Side-chain replacements in an antibody Fv against a DUF6894 protein

The target is a DUF6894 domain-containing protein from Microvirga aerilata.

Target sequence: MPRYFFNVHIGSDVLGDPDGQDLRDPDQAWEVAKAMAQNLMQTKFEQPINWASSHIEVKDQADEIILEFPFLEAIQIDTQPH

Starting Fv, numbered sequentially along each chain: VH: DVQLQESGPSLVKPSQTLSLTCSVTGDSITSNHWSWIRKFPGNRLEYMGYVMSSGTTYYNPSLKSRISITRDTSKNQYYLDLNSVTTEDTATYYCANLDLDYWGQGTLVTVSA VL: DIVLTQSPATLSVTPGNSVSLSCRASQSVGVYLHWYQQKSHESPRLLIKFANQLESGIPSRFSGSGSGTDFTLSINSVETEDFGMYFCQQNQNLPLTFGGGTKLEIK

All structures and binding changes here are computed predictions, not lab measurements.

1. Q: VL L94 rests against target helix residues L72 and E73. Would L94→I be a predicted upgrade for binding? A: No, a downgrade. The model cannot place this variant reliably. Isoleucine branches closer to the backbone, which may spoil the fit.

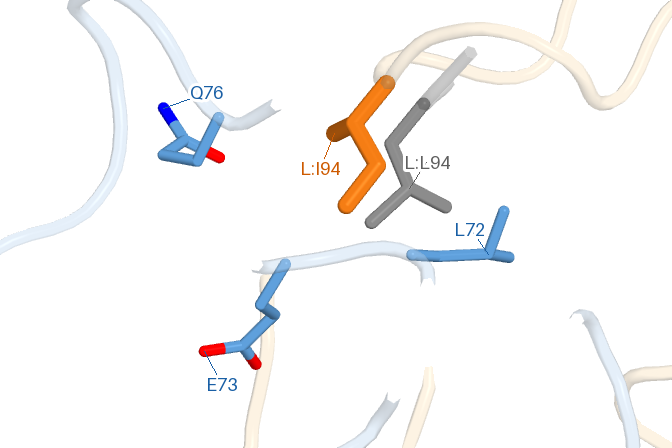
VL L94→I near target L72, E73 and Q76, with the old side chain gray, the new one orange and target residues blue. Throughout, dashed lines are the polar contacts of just the one model drawn; the text counts only contacts that most of the models share.

2. Q: VL Y32 hydrogen-bonds to the target's I49 backbone and to W51, which it also lies against. How does Y32→N stack up against the baseline on predicted binding? A: Far behind it, with an uncertain pose. Asparagine is probably too short to replace the ring and its bonds.

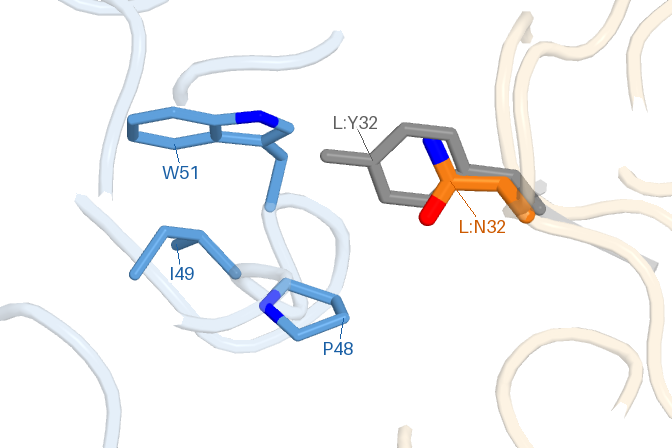
VL Y32→N near target P48, I49 and W51.

3. Q: VL V31 touches target loop residue P48. Does V31→Y improve predicted binding, or is it a liability? A: It's a large liability. No dependable structure emerges, but tyrosine may be too bulky here.

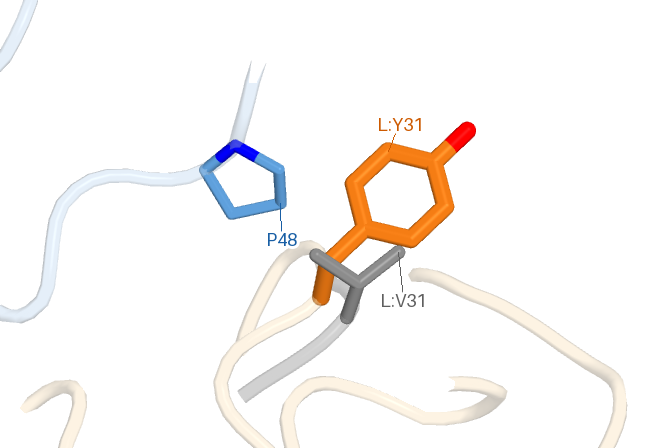
VL V31→Y near target P48.

4. Q: VH Y50 hydrogen-bonds to target E73. What does Y50→W do to the computed strength of the complex? A: Nothing notable, so the baseline stays. Tryptophan loses that bond and only grazes target A52, while VH L98 gains contact with target S53. The larger ring and this shift may offset the loss.

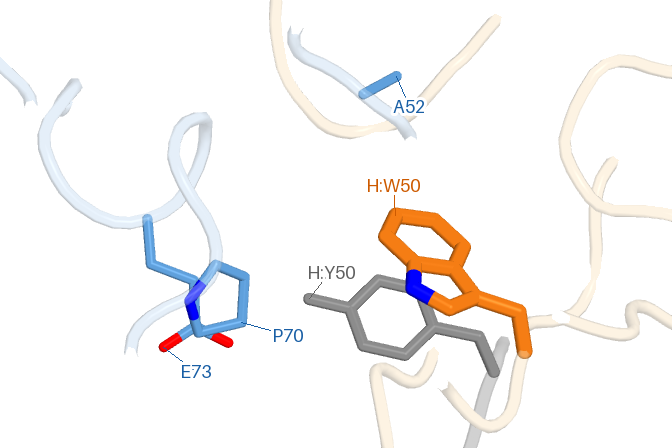
VH Y50→W near target A52, P70 and E73.

5. Q: VL F50 covers target loop residues P48, I49 and N50. What happens to predicted binding with F50→L? A: It drops sharply, and the pose is unreliable. Leucine is also hydrophobic, so the ring's breadth and flatness probably matter.

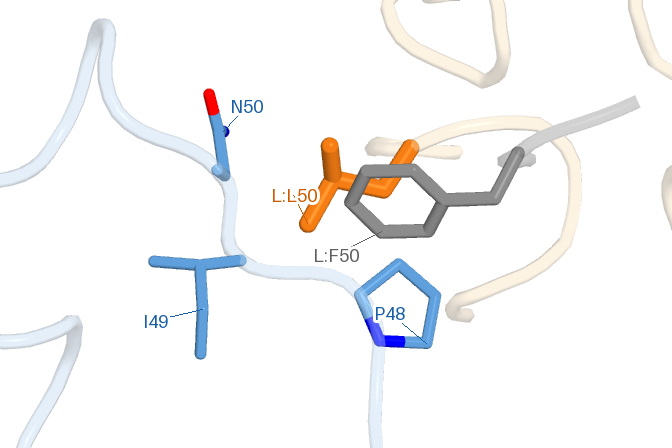
VL F50→L near target P48, I49 and N50.

6. Q: Does replacing VL L94, next to target L72 and E73, through L94→F cost any predicted binding? A: Yes, binding is lost. The arrangement is uncertain, but a rigid ring, like isoleucine's early branch, may be the wrong shape for this helix surface.

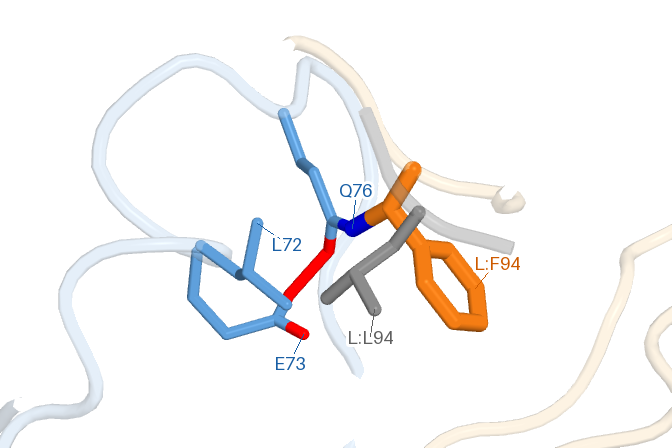
VL L94→F near target L72, E73 and Q76.

7. Q: VH Y50→F removes the hydroxyl that bonds to target E73. Would that be a predicted upgrade? A: No, a downgrade, with no trustworthy pose. Tryptophan managed without this bond, so phenylalanine perhaps gives it up without enough bulk to compensate.

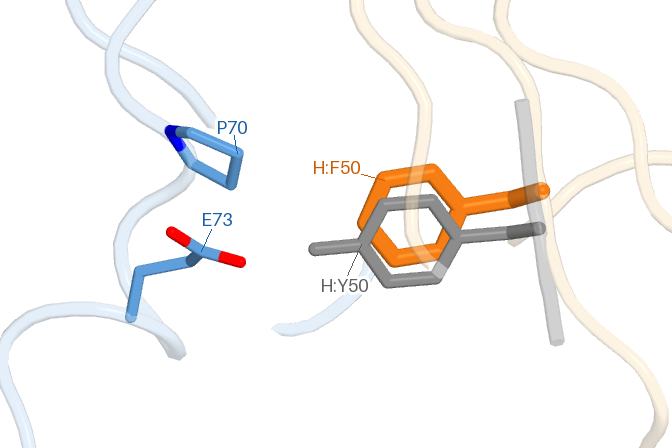
VH Y50→F near target P70 and E73.

8. Q: VL F50→S puts a small polar residue where the ring meets target P48, I49 and N50. How does it compare with the baseline in the model? A: It falls far behind and has no settled placement. Serine presumably leaves this loop uncovered.

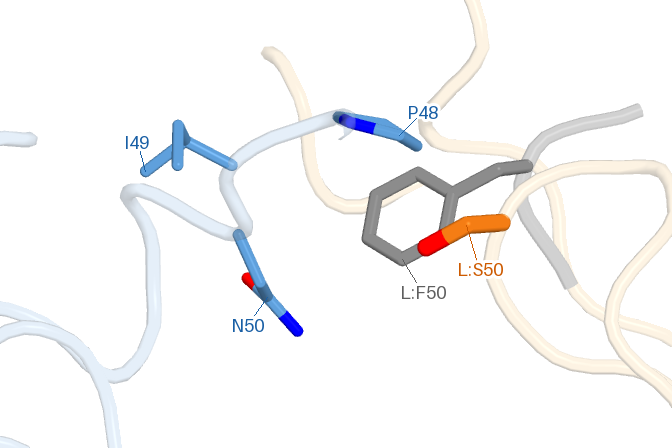
VL F50→S near target P48, I49 and N50.

9. Q: VL N91 hydrogen-bonds to target N50 and touches A52. Is N91→A a predicted improvement or a liability? A: A liability. The structure is too uncertain to read, though losing the bonding amide is a likely cause.

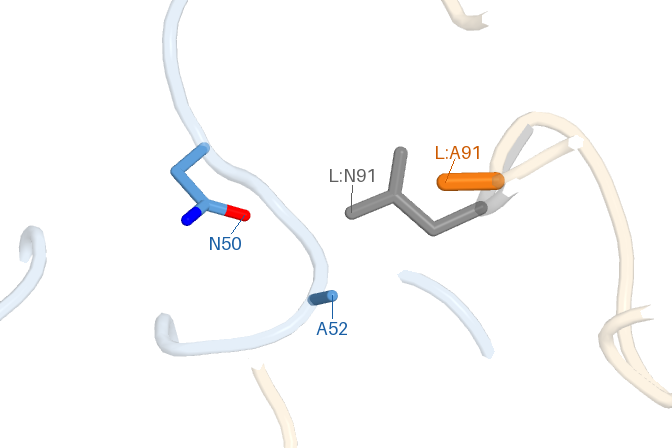
VL N91→A near target N50 and A52.

10. Q: VH S54 touches and hydrogen-bonds to target E68. What does S54→L do to the modelled complex? A: It strengthens it greatly and becomes the baseline. Leucine contacts target E57, I65 and E68, and bonds to E68 through its backbone. VH T56 also gains hydrogen bonds to E68 and contact with target P70. Leucine likely covers nonpolar surface that serine could not reach, including the glutamates' carbon stems, and seats the CDR-H2 loop better.

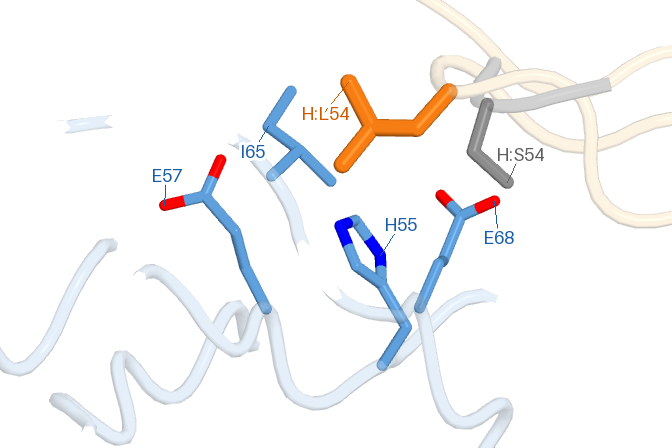
VH S54→L near target H55, E57, I65 and E68.

11. Q: With VL F50 lying over target P48, I49 and N50, what happens to predicted binding on introducing F50→V? A: It decreases steeply. Valine reaches only P48. VL Y32 also loses its bond to target W51, and VL L94 a contact with target Q76. The ring seems to support neighboring contacts as well as its own.

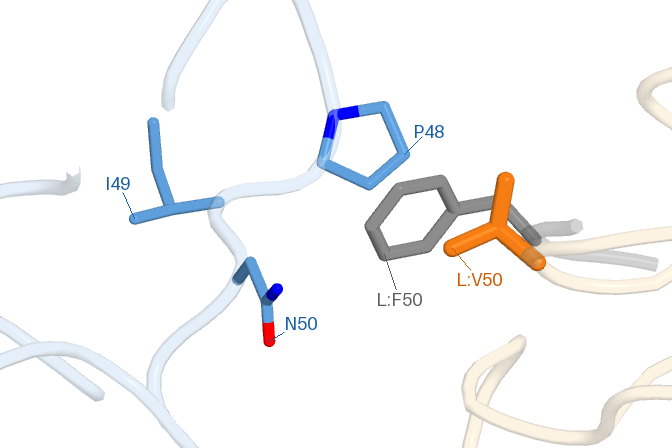
VL F50→V near target P48, I49 and N50.

12. Q: VH L98 sits against target A52 and S53. Does L98→D cost anything in predicted binding? A: Yes, binding weakens. Aspartate keeps only S53, and VH T56 loses its backbone bond to target E68 and its contact with P70. A partly buried charge probably suits this spot less than leucine does.

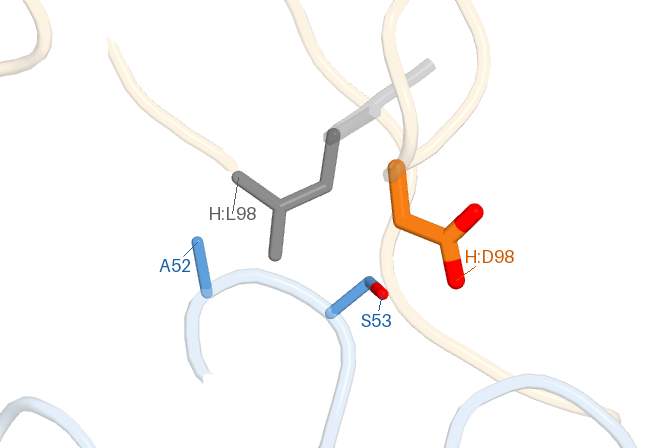
VH L98→D near target A52 and S53.

13. Q: VH T56 touches target E68 and P70, bonding to E68 through both backbone and side chain. Would T56→K be a predicted upgrade? A: Yes, and it joins the baseline. Lysine gives up the side-chain bond to E68, keeps the rest and forms a salt bridge with target E73. VH H33 and L54 now meet target H55, and the VH G55 backbone bonds to E68. A long, positive side chain appears to suit this acidic patch.

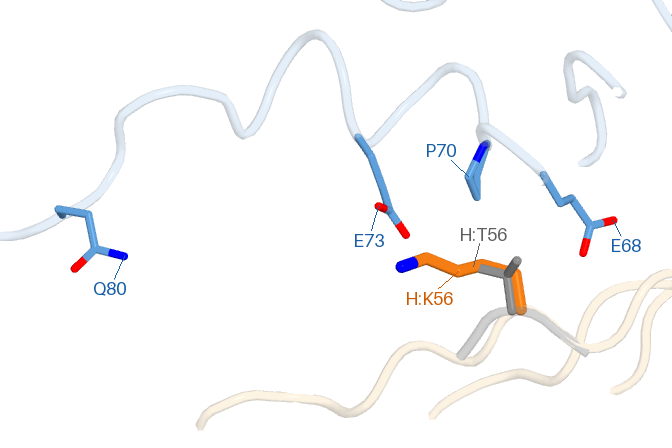
VH T56→K near target E68, P70 and E73.

14. Q: VH T57 only brushes target E73. How does T57→V stack up on predicted binding? A: Roughly level, so it is not kept. Valine makes no lasting contact with the target, and the position seems too peripheral for this swap to matter.

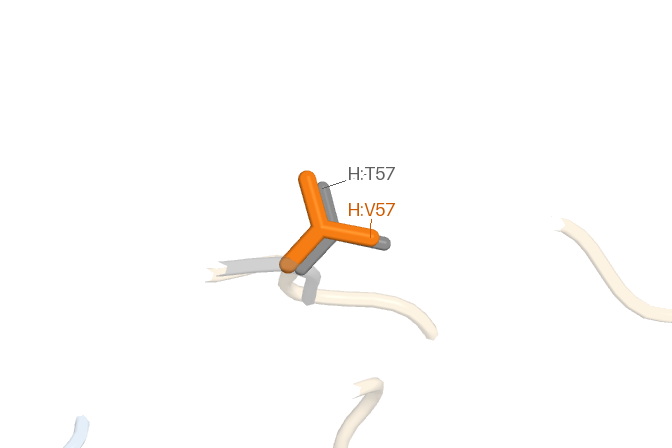
VH T57→V, with no target residue close enough to be drawn.

15. Q: VL L94 now leans on target L72. Does L94→M help or harm predicted binding? A: Neither, and leucine stays. Methionine keeps the L72 contact, although VH Y50 loses its hold on target P70 and E73. Its flexible chain may adapt where isoleucine and phenylalanine could not.

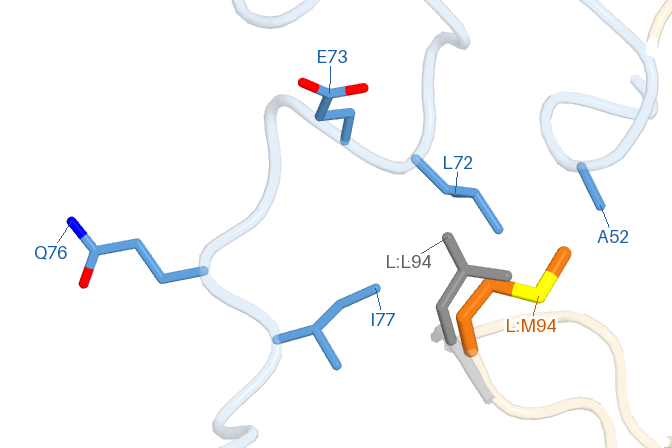
VL L94→M near target L72, E73 and Q76.

16. Q: VL Q92 lightly touches target L72 and I75. What does Q92→I do to the computed strength of the complex? A: It strengthens it and is carried forward. Isoleucine skims target M41, W51, L72 and I75, while VL F50 loses contact with target I49. A nonpolar residue plausibly suits these hydrophobic neighbors, though such faint contacts don't fully explain the gain.

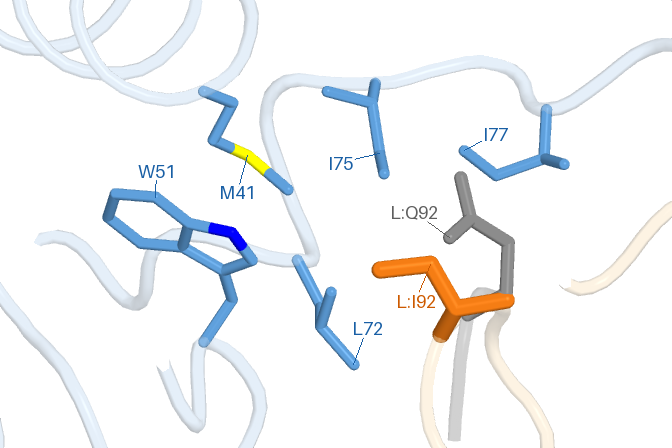
VL Q92→I near target M41, W51, L72 and I75.

17. Q: VH M52 contacts target S53, H55, E68 and P70. What happens to predicted binding with M52→F? A: It increases, and the replacement is kept. Phenylalanine meets the same residues, so the contacts alone don't say why. A flat, rigid ring may fit more snugly against the histidine and proline.

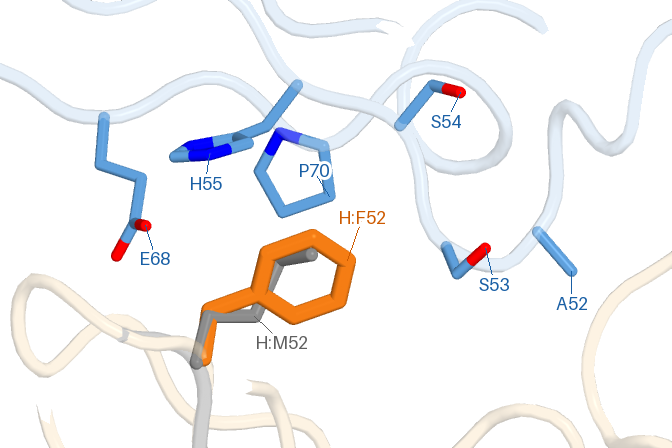
VH M52→F near target S53, H55, E68 and P70.

The best design combines VH M52→F/S54→L/T56→K with VL Q92→I. Its modelled interface is confident, and it is predicted to bind far better than the starting Fv.

Final sequence: VH: DVQLQESGPSLVKPSQTLSLTCSVTGDSITSNHWSWIRKFPGNRLEYMGYVFSLGKTYYNPSLKSRISITRDTSKNQYYLDLNSVTTEDTATYYCANLDLDYWGQGTLVTVSA VL: DIVLTQSPATLSVTPGNSVSLSCRASQSVGVYLHWYQQKSHESPRLLIKFANQLESGIPSRFSGSGSGTDFTLSINSVETEDFGMYFCQQNINLPLTFGGGTKLEIK

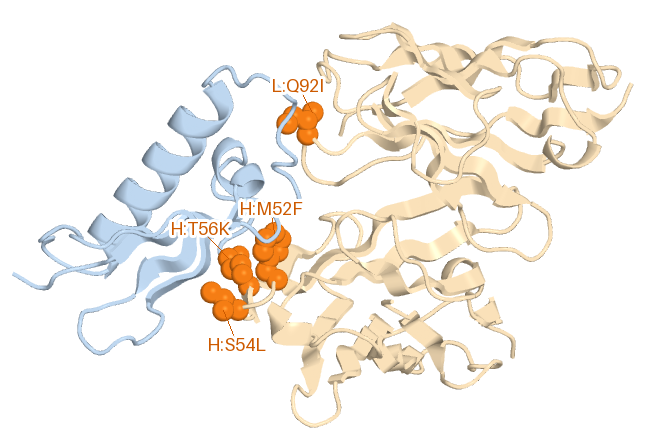
The final complex, with the target pale blue, the binder pale orange and side chains that differ from the start as orange spheres.

What does this target want from a binder? Along its P48–S53 loop, the predictions favor the starting residues: aromatic VL Y32 and F50, compact VL V31, hydrogen-bonding VL N91 and nonpolar VH L98. VH H33 and D99, never varied, also hydrogen-bond to this loop.

The predicted gains come mostly from CDR-H2, which faces the target's strands and nearby helix. The model favors an aromatic ring at VH 52 against target H55 and P70, leucine at VH 54 reaching target I65, and lysine at VH 56 pairing with target E73, with backbone bonds to target E68 anchoring the stretch. VH 50 accepts tyrosine or tryptophan. Near target L72, the preference is for isoleucine at VL 92 and leucine or methionine at VL 94.

The predictions argue against removing the rings at VL 32 and 50 or the amide at VL 91. They also disfavor a bulky ring at VL 31, aspartate at VH 98, phenylalanine at VH 50, and isoleucine or phenylalanine at VL 94.